A serine near the end of an arginine-rich helix marked the middle of this site on an anti-sigma factor antagonist from Pseudonocardia. Beyond the helix, a glycine turn led into a sheet. The binder was a nanobody, numbered here sequentially along its chain. All structures, and all effects on binding, were computed rather than measured.

Target: MSSHPEPLHLDVGTEADGRPRVTVRGELSYITAPAVDEQLRALPGPGPGHGGADVVIDLAEVSFCDSSGLAALLSAHRRTSRRGGTVVLRSPQGPMRRILRLTGVEVLFEIEETHAADLDAAAGSQA

Starting nanobody: EVQLVESGGGVVQPGGSLRLSCVASRIIFSLRDMAWYRQTPGNQRDWLATILYDDVTEYADSVKGRFTVSRDNAKNTVYLQMNSLRPEDTALYYCRDTRHRYWGQGTLVTVSS

Backbone model:
Amino acid sequence: MSSHPEPLHLDVGTEADGRPRVTVRGELSYITAPAVDEQLRALPGPGPGHGGADVVIDLAEVSFCDSSGLAALLSAHRRTSRRGGTVVLRSPQGPMRRILRLTGVEVLFEIEETHAADLDAAAGSQA
Amino acid sequence: EVQLVESGGGVVQPGGSLRLSCVASRIIFSLRDMAWYRQTPGNQRDWLATILYDDVTEYADSVKGRFTVSRDNAKNTVYLQMNSLRPEDTALYYCRDTRHRYWGQGTLVTVSS
Repeated sequence: MSSHPEPLHLDVGTEADGRPRVTVRGELSYITAPAVDEQLRALPGPGPGHGGADVVIDLAEVSFCDSSGLAALLSAHRRTSRRGGTVVLRSPQGPMRRILRLTGVEVLFEIEETHAADLDAAAGSQA
Repeated sequence: EVQLVESGGGVVQPGGSLRLSCVASRIIFSLRDMAWYRQTPGNQRDWLATILYDDVTEYADSVKGRFTVSRDNAKNTVYLQMNSLRPEDTALYYCRDTRHRYWGQGTLVTVSS
């Protein structure tokens, strides 16, 4: 059986507060990291007279990350920080969380977990 | 957790100069990228200048050539030297570590004759 190359899906969105968000699904690896880096570079930057453009990177559905994937996140950090913005990593799970912690890269980012109220709203109308 | 205290604001005439200071605590300051912003009532905060941990600097076009950011890691302090001040530089000025998104109280600069 041939493997299906579904290494990466990227969705671009906007948080309720206006911050751009990139959602990454699949593997963040040597093969896929260039596409993530390109998408992050394509996000709107701050214009004249605006504050730095913060960025949310949603990692909840990232299943694998290697050193190239980490390099893409670090590149996003440096690029965003140069213009006074903050990179927020949302909900890194399992293997991603472990590699961020073991490498020490975690300390360079604001890490945000999915809010419990959002989970309750998605779960239904019992209340 | 992180505490950022801005100071050095005041009243100055057009063409004058001021030096703002921002003292950071509870971080490893030498590893942090620091930035300055300003805000007028009813508007978003505007980014002005950044100094990275390795002393690379960036400036917004509106202040390039007039403002200089610098840091003193021994004092956990970042500075903003503001020269050739104009009335439109009147604002509340903030610093922060770009790693996170919360703000201090800022320091007020008023440029008026």

The first mutant carried E58R in CDR2, where the glutamate had lain against target R82 in a salt bridge. With E58R introduced, predicted binding weakened greatly. No reliable complex emerged, probably because two positive charges now faced each other.

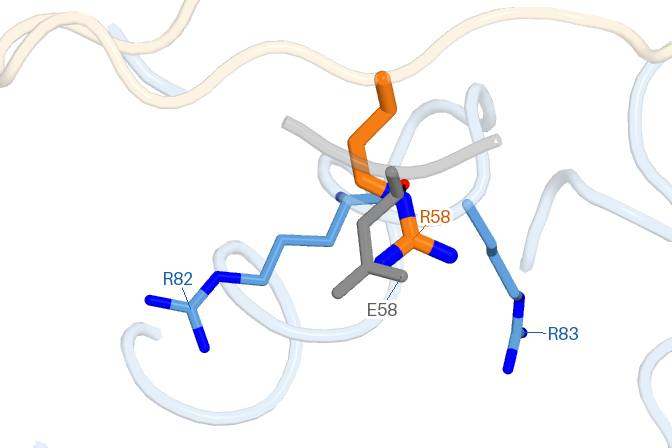
E58R beside target R82 and R83, with the old side chain gray, the new one orange and target residues blue. In every panel, a dashed line is a polar contact in that particular model; some don't hold up in repeat predictions, and the text doesn't count them.

H100L replaced a CDR3 histidine that only grazed target T86 and E110. Predicted affinity was severely compromised, and the model could not place the binder with confidence. Such slight contacts did not explain the loss.

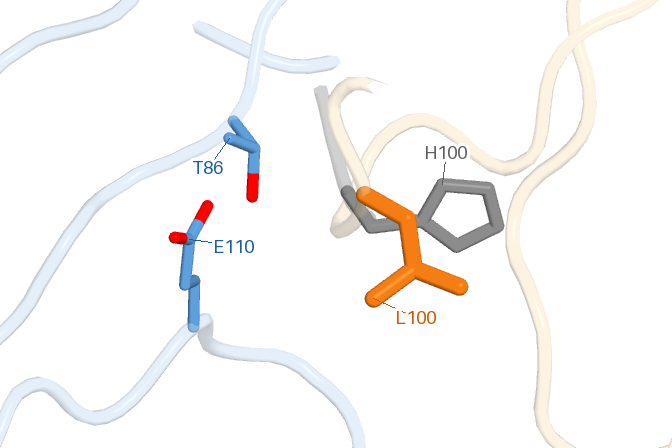
H100L beside target T86 and E110.

A35L+R99S changed a CDR1 alanine that brushed target G84 and a CDR3 arginine that lay on target V107 and L108, hydrogen bonding to the V107 backbone. This mutant was predicted to stick far worse than the current lead, still the starting design. Its docking was uncertain; leucine may have crowded the turn, or serine may have suited the hydrophobic patch poorly.

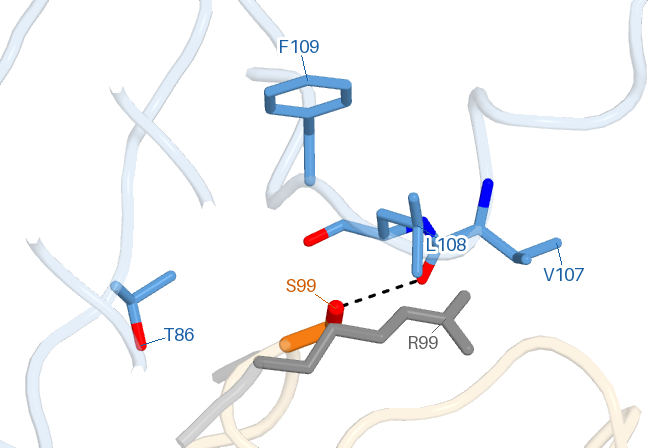
R99S with target T86, V107, L108 and F109.

D54N+T98N+H100N altered the binder's D54, salt-bridged to target R78, and the lightly engaged H100. It also replaced CDR3 T98, which touched target S81 and G84 and hydrogen bonded to S81 and, through backbone, T86. Compared with the current lead, the mutant showed a large predicted loss of affinity. No dependable pose remained, and the lost charge could not be separated from the other changes.

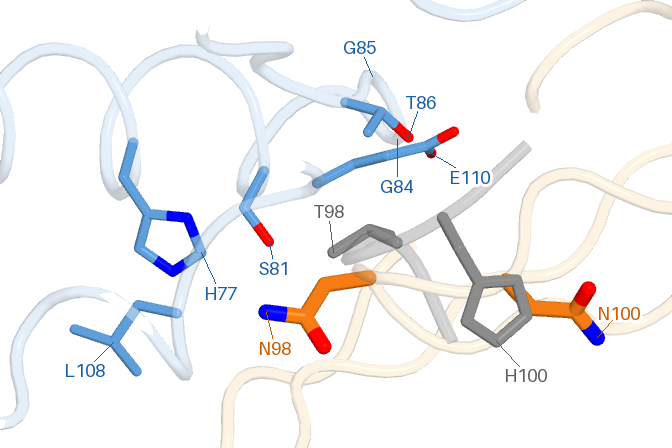
T98N and H100N near target S81, T86 and E110, overlaid on the earlier design's pose.

T50Q+L52W+T98Q enlarged T98 and two CDR2 residues. T50 had hydrogen bonded to the backbone of target R82 and G84, and L52 had rested on target S81 and R82. With these mutations, modelled binding fell sharply and the complex was poorly defined. The added bulk plausibly held the binder away from the helix end.

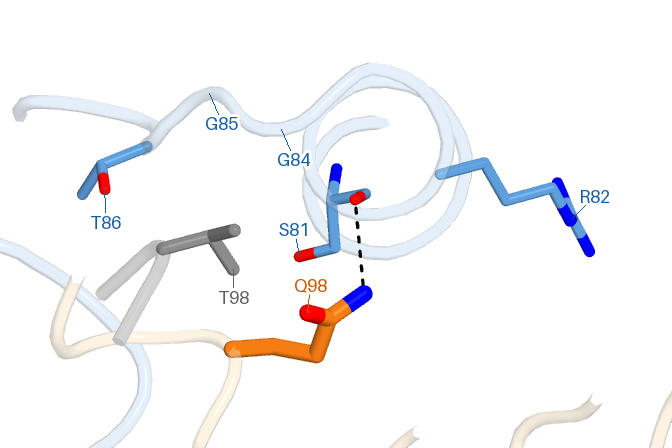
T98Q with target S81, G84 and T86.

R101E reversed a CDR3 charge. The arginine had lain on target D54 and T86, forming a salt bridge with the former while sitting near the like-charged target R19. Expected affinity was heavily compromised, with no trustworthy pose. Repulsion from the target's D54 and nearby E110 probably outweighed any attraction to its R19.

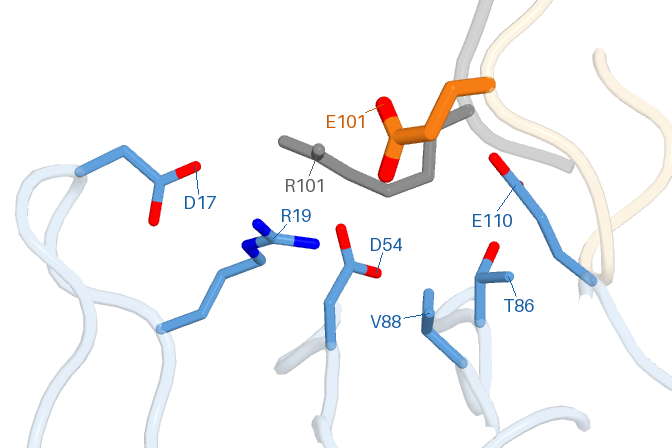
R101E among target R19, D54 and E110, overlaid on the earlier design's pose.

L52V+R99A+R101Y shortened the leucine on the target helix, trimmed the arginine on target V107 and L108, and replaced the arginine between target R19 and D54. The mutant was predicted to stick better and became the current lead. Y101 hydrogen bonded to both target R19 and D54 and lay across target D54, T86, V88 and E110. A99 touched target L108 and paired backbone to backbone with target E110, while V52 scarcely reached target R82. A neutral ring likely suited this sheet of mixed charge, although no mutation was isolated.

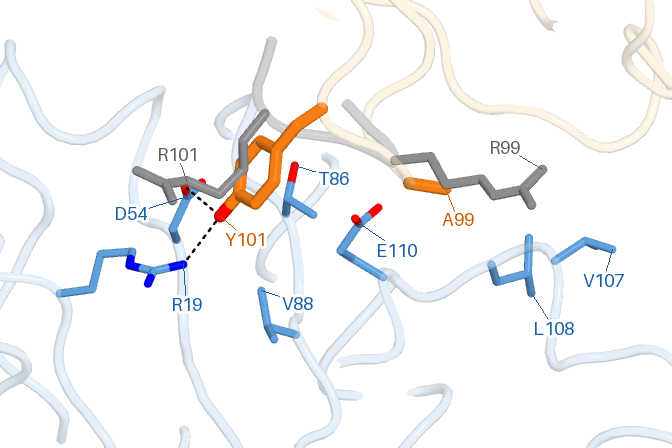
R101Y and R99A with target R19, D54, V88, L108 and E110.

Y59R+T98S changed a CDR2 tyrosine that skimmed target R83 and removed a methyl group from the threonine against target S81 and G84. Relative to the new lead, predicted affinity dropped steeply, leaving no credible complex. Serine retained a hydroxyl, so lost packing or extra positive charge near the target's arginines could have been responsible.

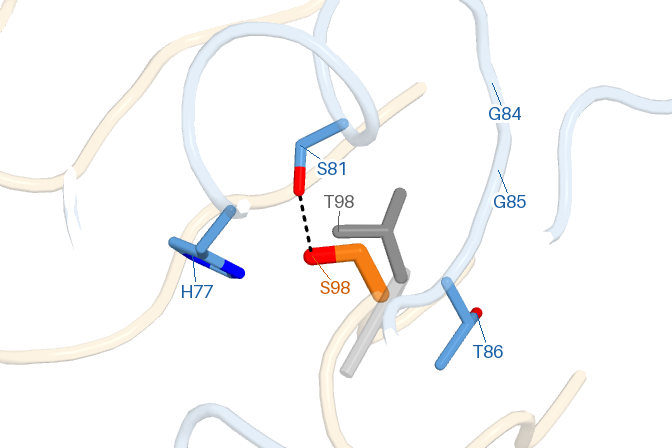
T98S with target S81, G84 and T86.

Y59H+Y101F replaced the same peripheral tyrosine and removed the hydroxyl bonded to target R19 and D54. With both introduced, predicted binding stayed about the same, and the lead was retained. H59 made no lasting contact, while F101 lost the hydrogen bonds but covered the same four target residues. The ring therefore seemed to matter more than its hydroxyl.

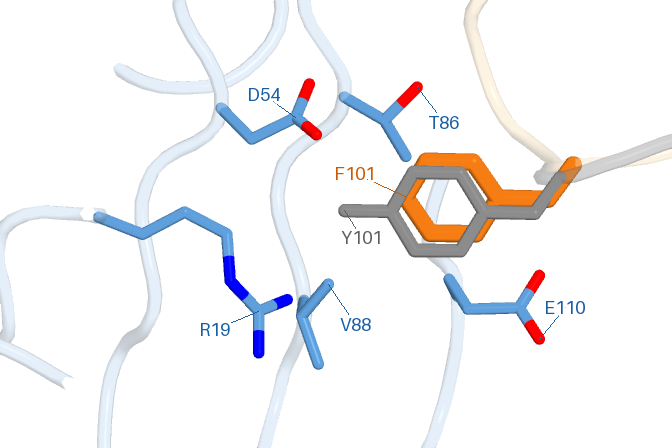
Y101F with target R19, D54, T86, V88 and E110.

D33L+Y59I+Y101R altered a CDR1 aspartate hydrogen bonded to target H77 and S81, the tyrosine near target R83, and the ring on the sheet. Computed affinity was badly compromised, and the binder's placement became unclear. Leucine could not supply those hydrogen bonds, and arginine presumably brought back repulsion from target R19.

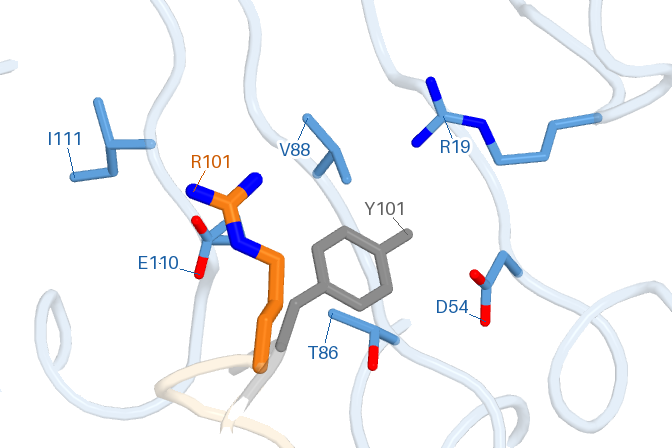
Y101R with target R19, D54 and E110, overlaid on the earlier design's pose.

T98F+A99L enlarged the neighboring CDR3 residues that met target S81 and L108. The mutant was expected to stick far less well than the current lead. No convincing pose formed, perhaps because this stretch ran too close to the target to accommodate both bulky groups.

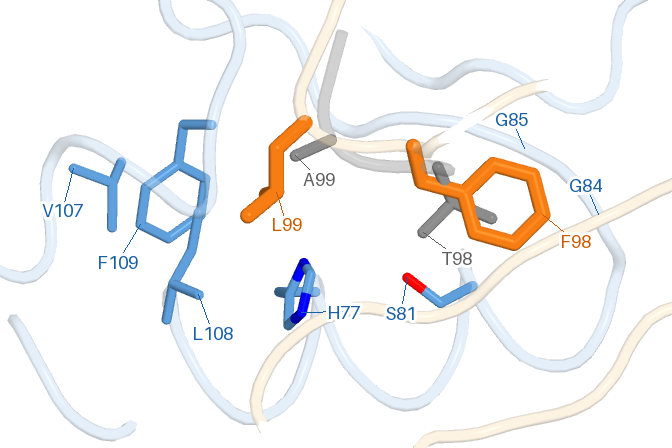
T98F and A99L with target H77, S81, L108 and F109.

L31V+E58Q+T98Q changed a CDR1 leucine grazing target L108, the glutamate resting on target R82, and the threonine bonded to target S81. Against the current lead, it showed a large computed loss of affinity and no settled pose. T98Q, shared with an earlier weakened mutant, was a suspect but was never tested alone.

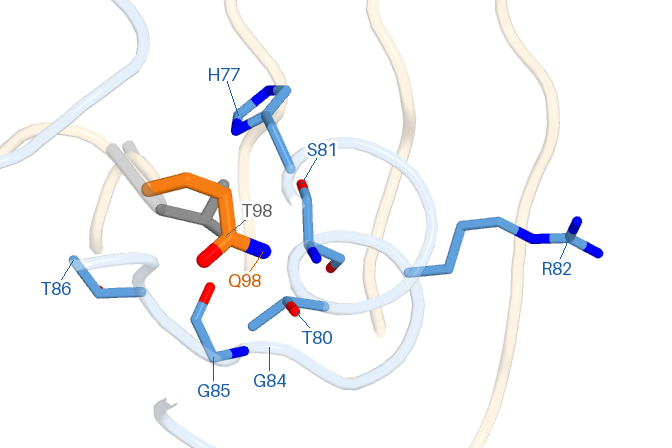
T98Q near target S81, G84 and T86, overlaid on the earlier design's pose.

D33E+A35R lengthened the aspartate bonded to target H77 and S81 and the alanine beside target G84. With this pair introduced, predicted binding weakened drastically. The complex was unresolved, suggesting too little room for longer side chains where CDR1 met the helix and turn.

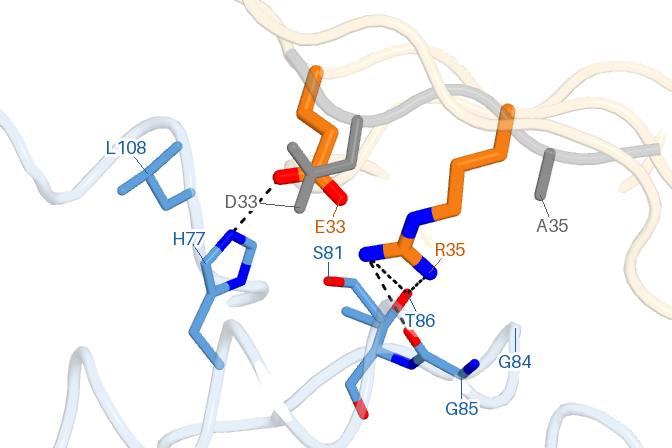
D33E and A35R with target H77, S81 and G84.

A99R+H100R+Y101R replaced the alanine on target L108, the ring on the sheet, and H100, which by then hydrogen bonded to target E110 and the target V107 backbone. Predicted affinity was deeply compromised, and no pose could be trusted. Two of these arginines had been present at the start, but three together may have repelled one another and target R19, besides sacrificing the ring.

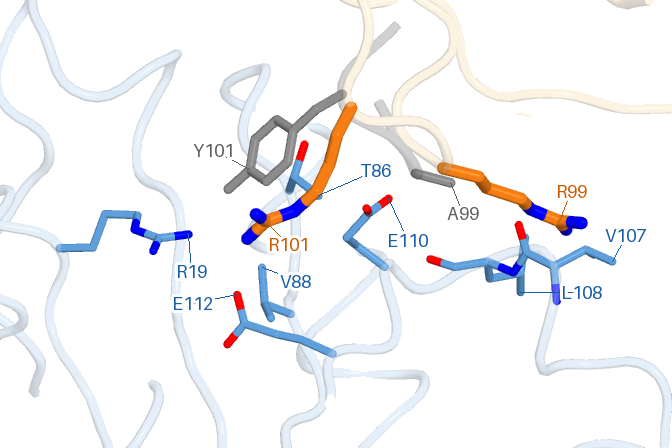
A99R and Y101R with target R19, L108 and E110, overlaid on the earlier design's pose.

R32L+A99F changed a CDR1 arginine at the fringe of target V107 and the alanine whose backbone paired with target E110. This binder was predicted to stick much worse than the current lead. Its orientation was indeterminate; a rigid ring might have disturbed the backbone pairing, though R32L could also have contributed.

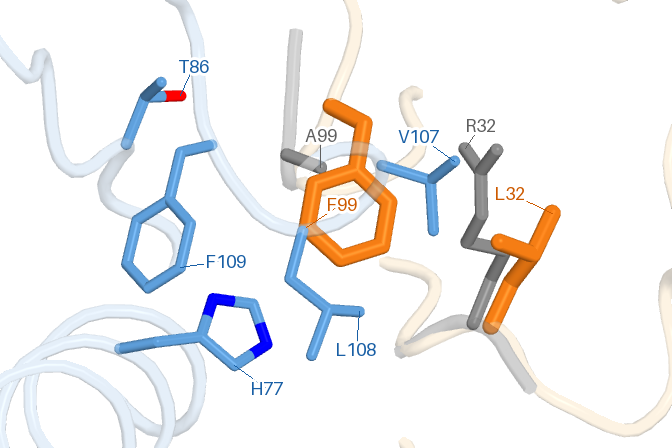
R32L and A99F near target V107, L108 and F109, overlaid on the earlier design's pose.

D33S shortened and neutralized the aspartate bonded to target H77 and S81. In comparison to the current lead, the mutant showed a predicted gain in affinity and replaced it. S33 kept only the bond to target H77, while the binder's R32, W47 and T50 gained packing on target V107, R82 and S81, respectively. Although two other contacts lapsed, a smaller polar residue apparently let its neighbors settle against the target.

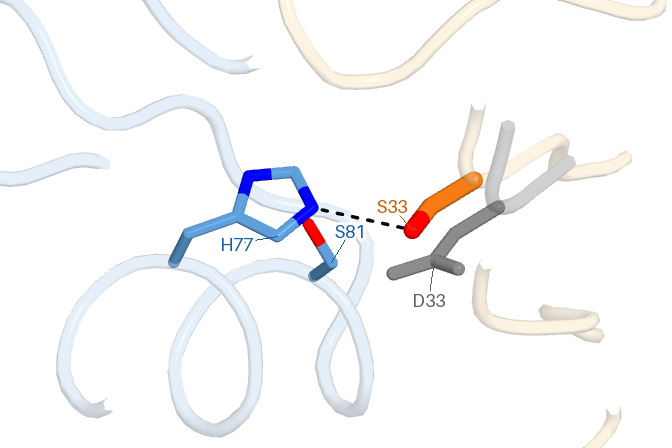
D33S with target H77 and S81.

L31I+D54L+A99P altered the leucine near target V107 and L108, the binder's D54, now only grazing target R78, and the alanine, now on target L108 and F109. With these introduced, modelled binding weakened greatly and no firm pose was found. Proline lacks an amide hydrogen and restricts the backbone, so it may have broken the pairing with target E110.

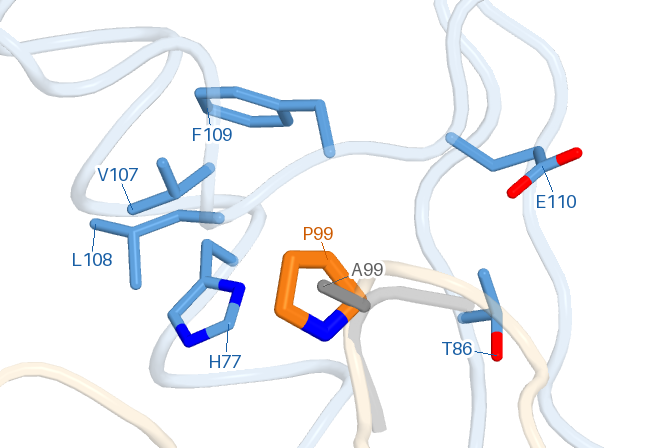
A99P with target L108, F109 and E110, overlaid on the earlier design's pose.

V52W+A99Y put large aromatics in place of the valine on target R82 and the alanine on target L108 and F109. Expected affinity was severely compromised, with the docking left in doubt. Each position had already received an aromatic in a weakened mutant, consistent with crowding at either.

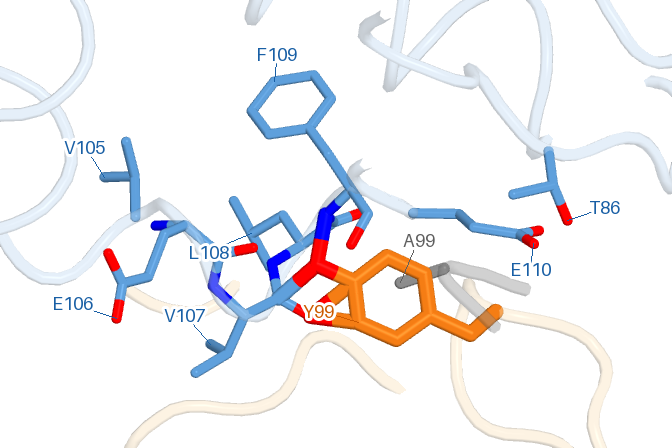
A99Y with target V107, L108, F109 and E110.

V52L+E58S restored the original leucine and replaced the glutamate salt-bridged to target R82, a residue both positions touched. The mutant was predicted to stick better than the current lead and succeeded it. L52 reached both target R78 and R82, while S58 lay against target R82 and hydrogen bonded to its backbone. These contacts seemingly more than repaid the lost salt bridge, though the two mutations' shares were unknown.

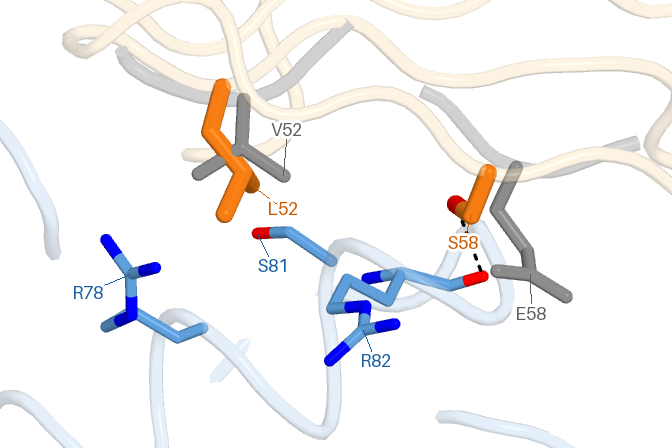
V52L and E58S with target R78, S81 and R82.

That mutant was the best overall, differing from the start by D33S+E58S+R99A+R101Y. Its interface was modelled with confidence, and its predicted binding was far better than the starting design's.

Final nanobody: EVQLVESGGGVVQPGGSLRLSCVASRIIFSLRSMAWYRQTPGNQRDWLATILYDDVTSYADSVKGRFTVSRDNAKNTVYLQMNSLRPEDTALYYCRDTAHYYWGQGTLVTVSS

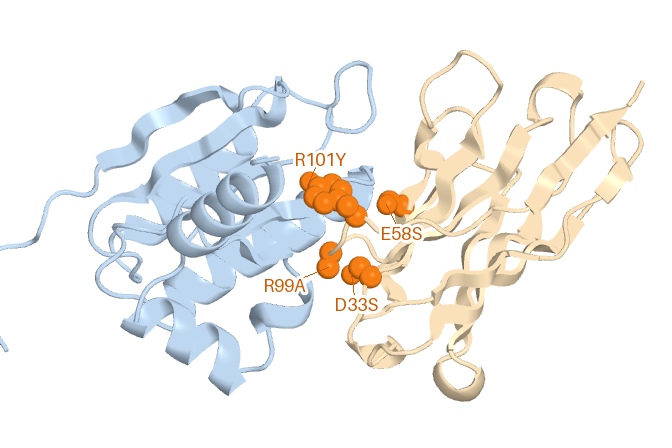
The final complex, with the target pale blue, the binder pale orange and side chains that differ from the start as orange spheres.

Along the target's helix, the predictions favored compact polar side chains and moderate hydrophobic packing: binder S33 bonded to target H77, T50 and T98 at target S81, L52 across target R78 and R82, and S58 at the R82 backbone. The binder's D54 paired with target R78, while its Y37, W47 and R96 held the turn around target G84. At the sheet, they favored a small residue at binder position 99, paired by backbone with target E110, followed by H100 and an aromatic ring at 101 over target T86 and V88.

The predictions disfavored positive charge at binder position 58, negative charge at 101 and leucine at 100. Mutants that added bulk at 33 or 35, put tryptophan at 52, replaced T98 or replaced A99 with something larger also fared poorly, although those warnings all came from combined mutations.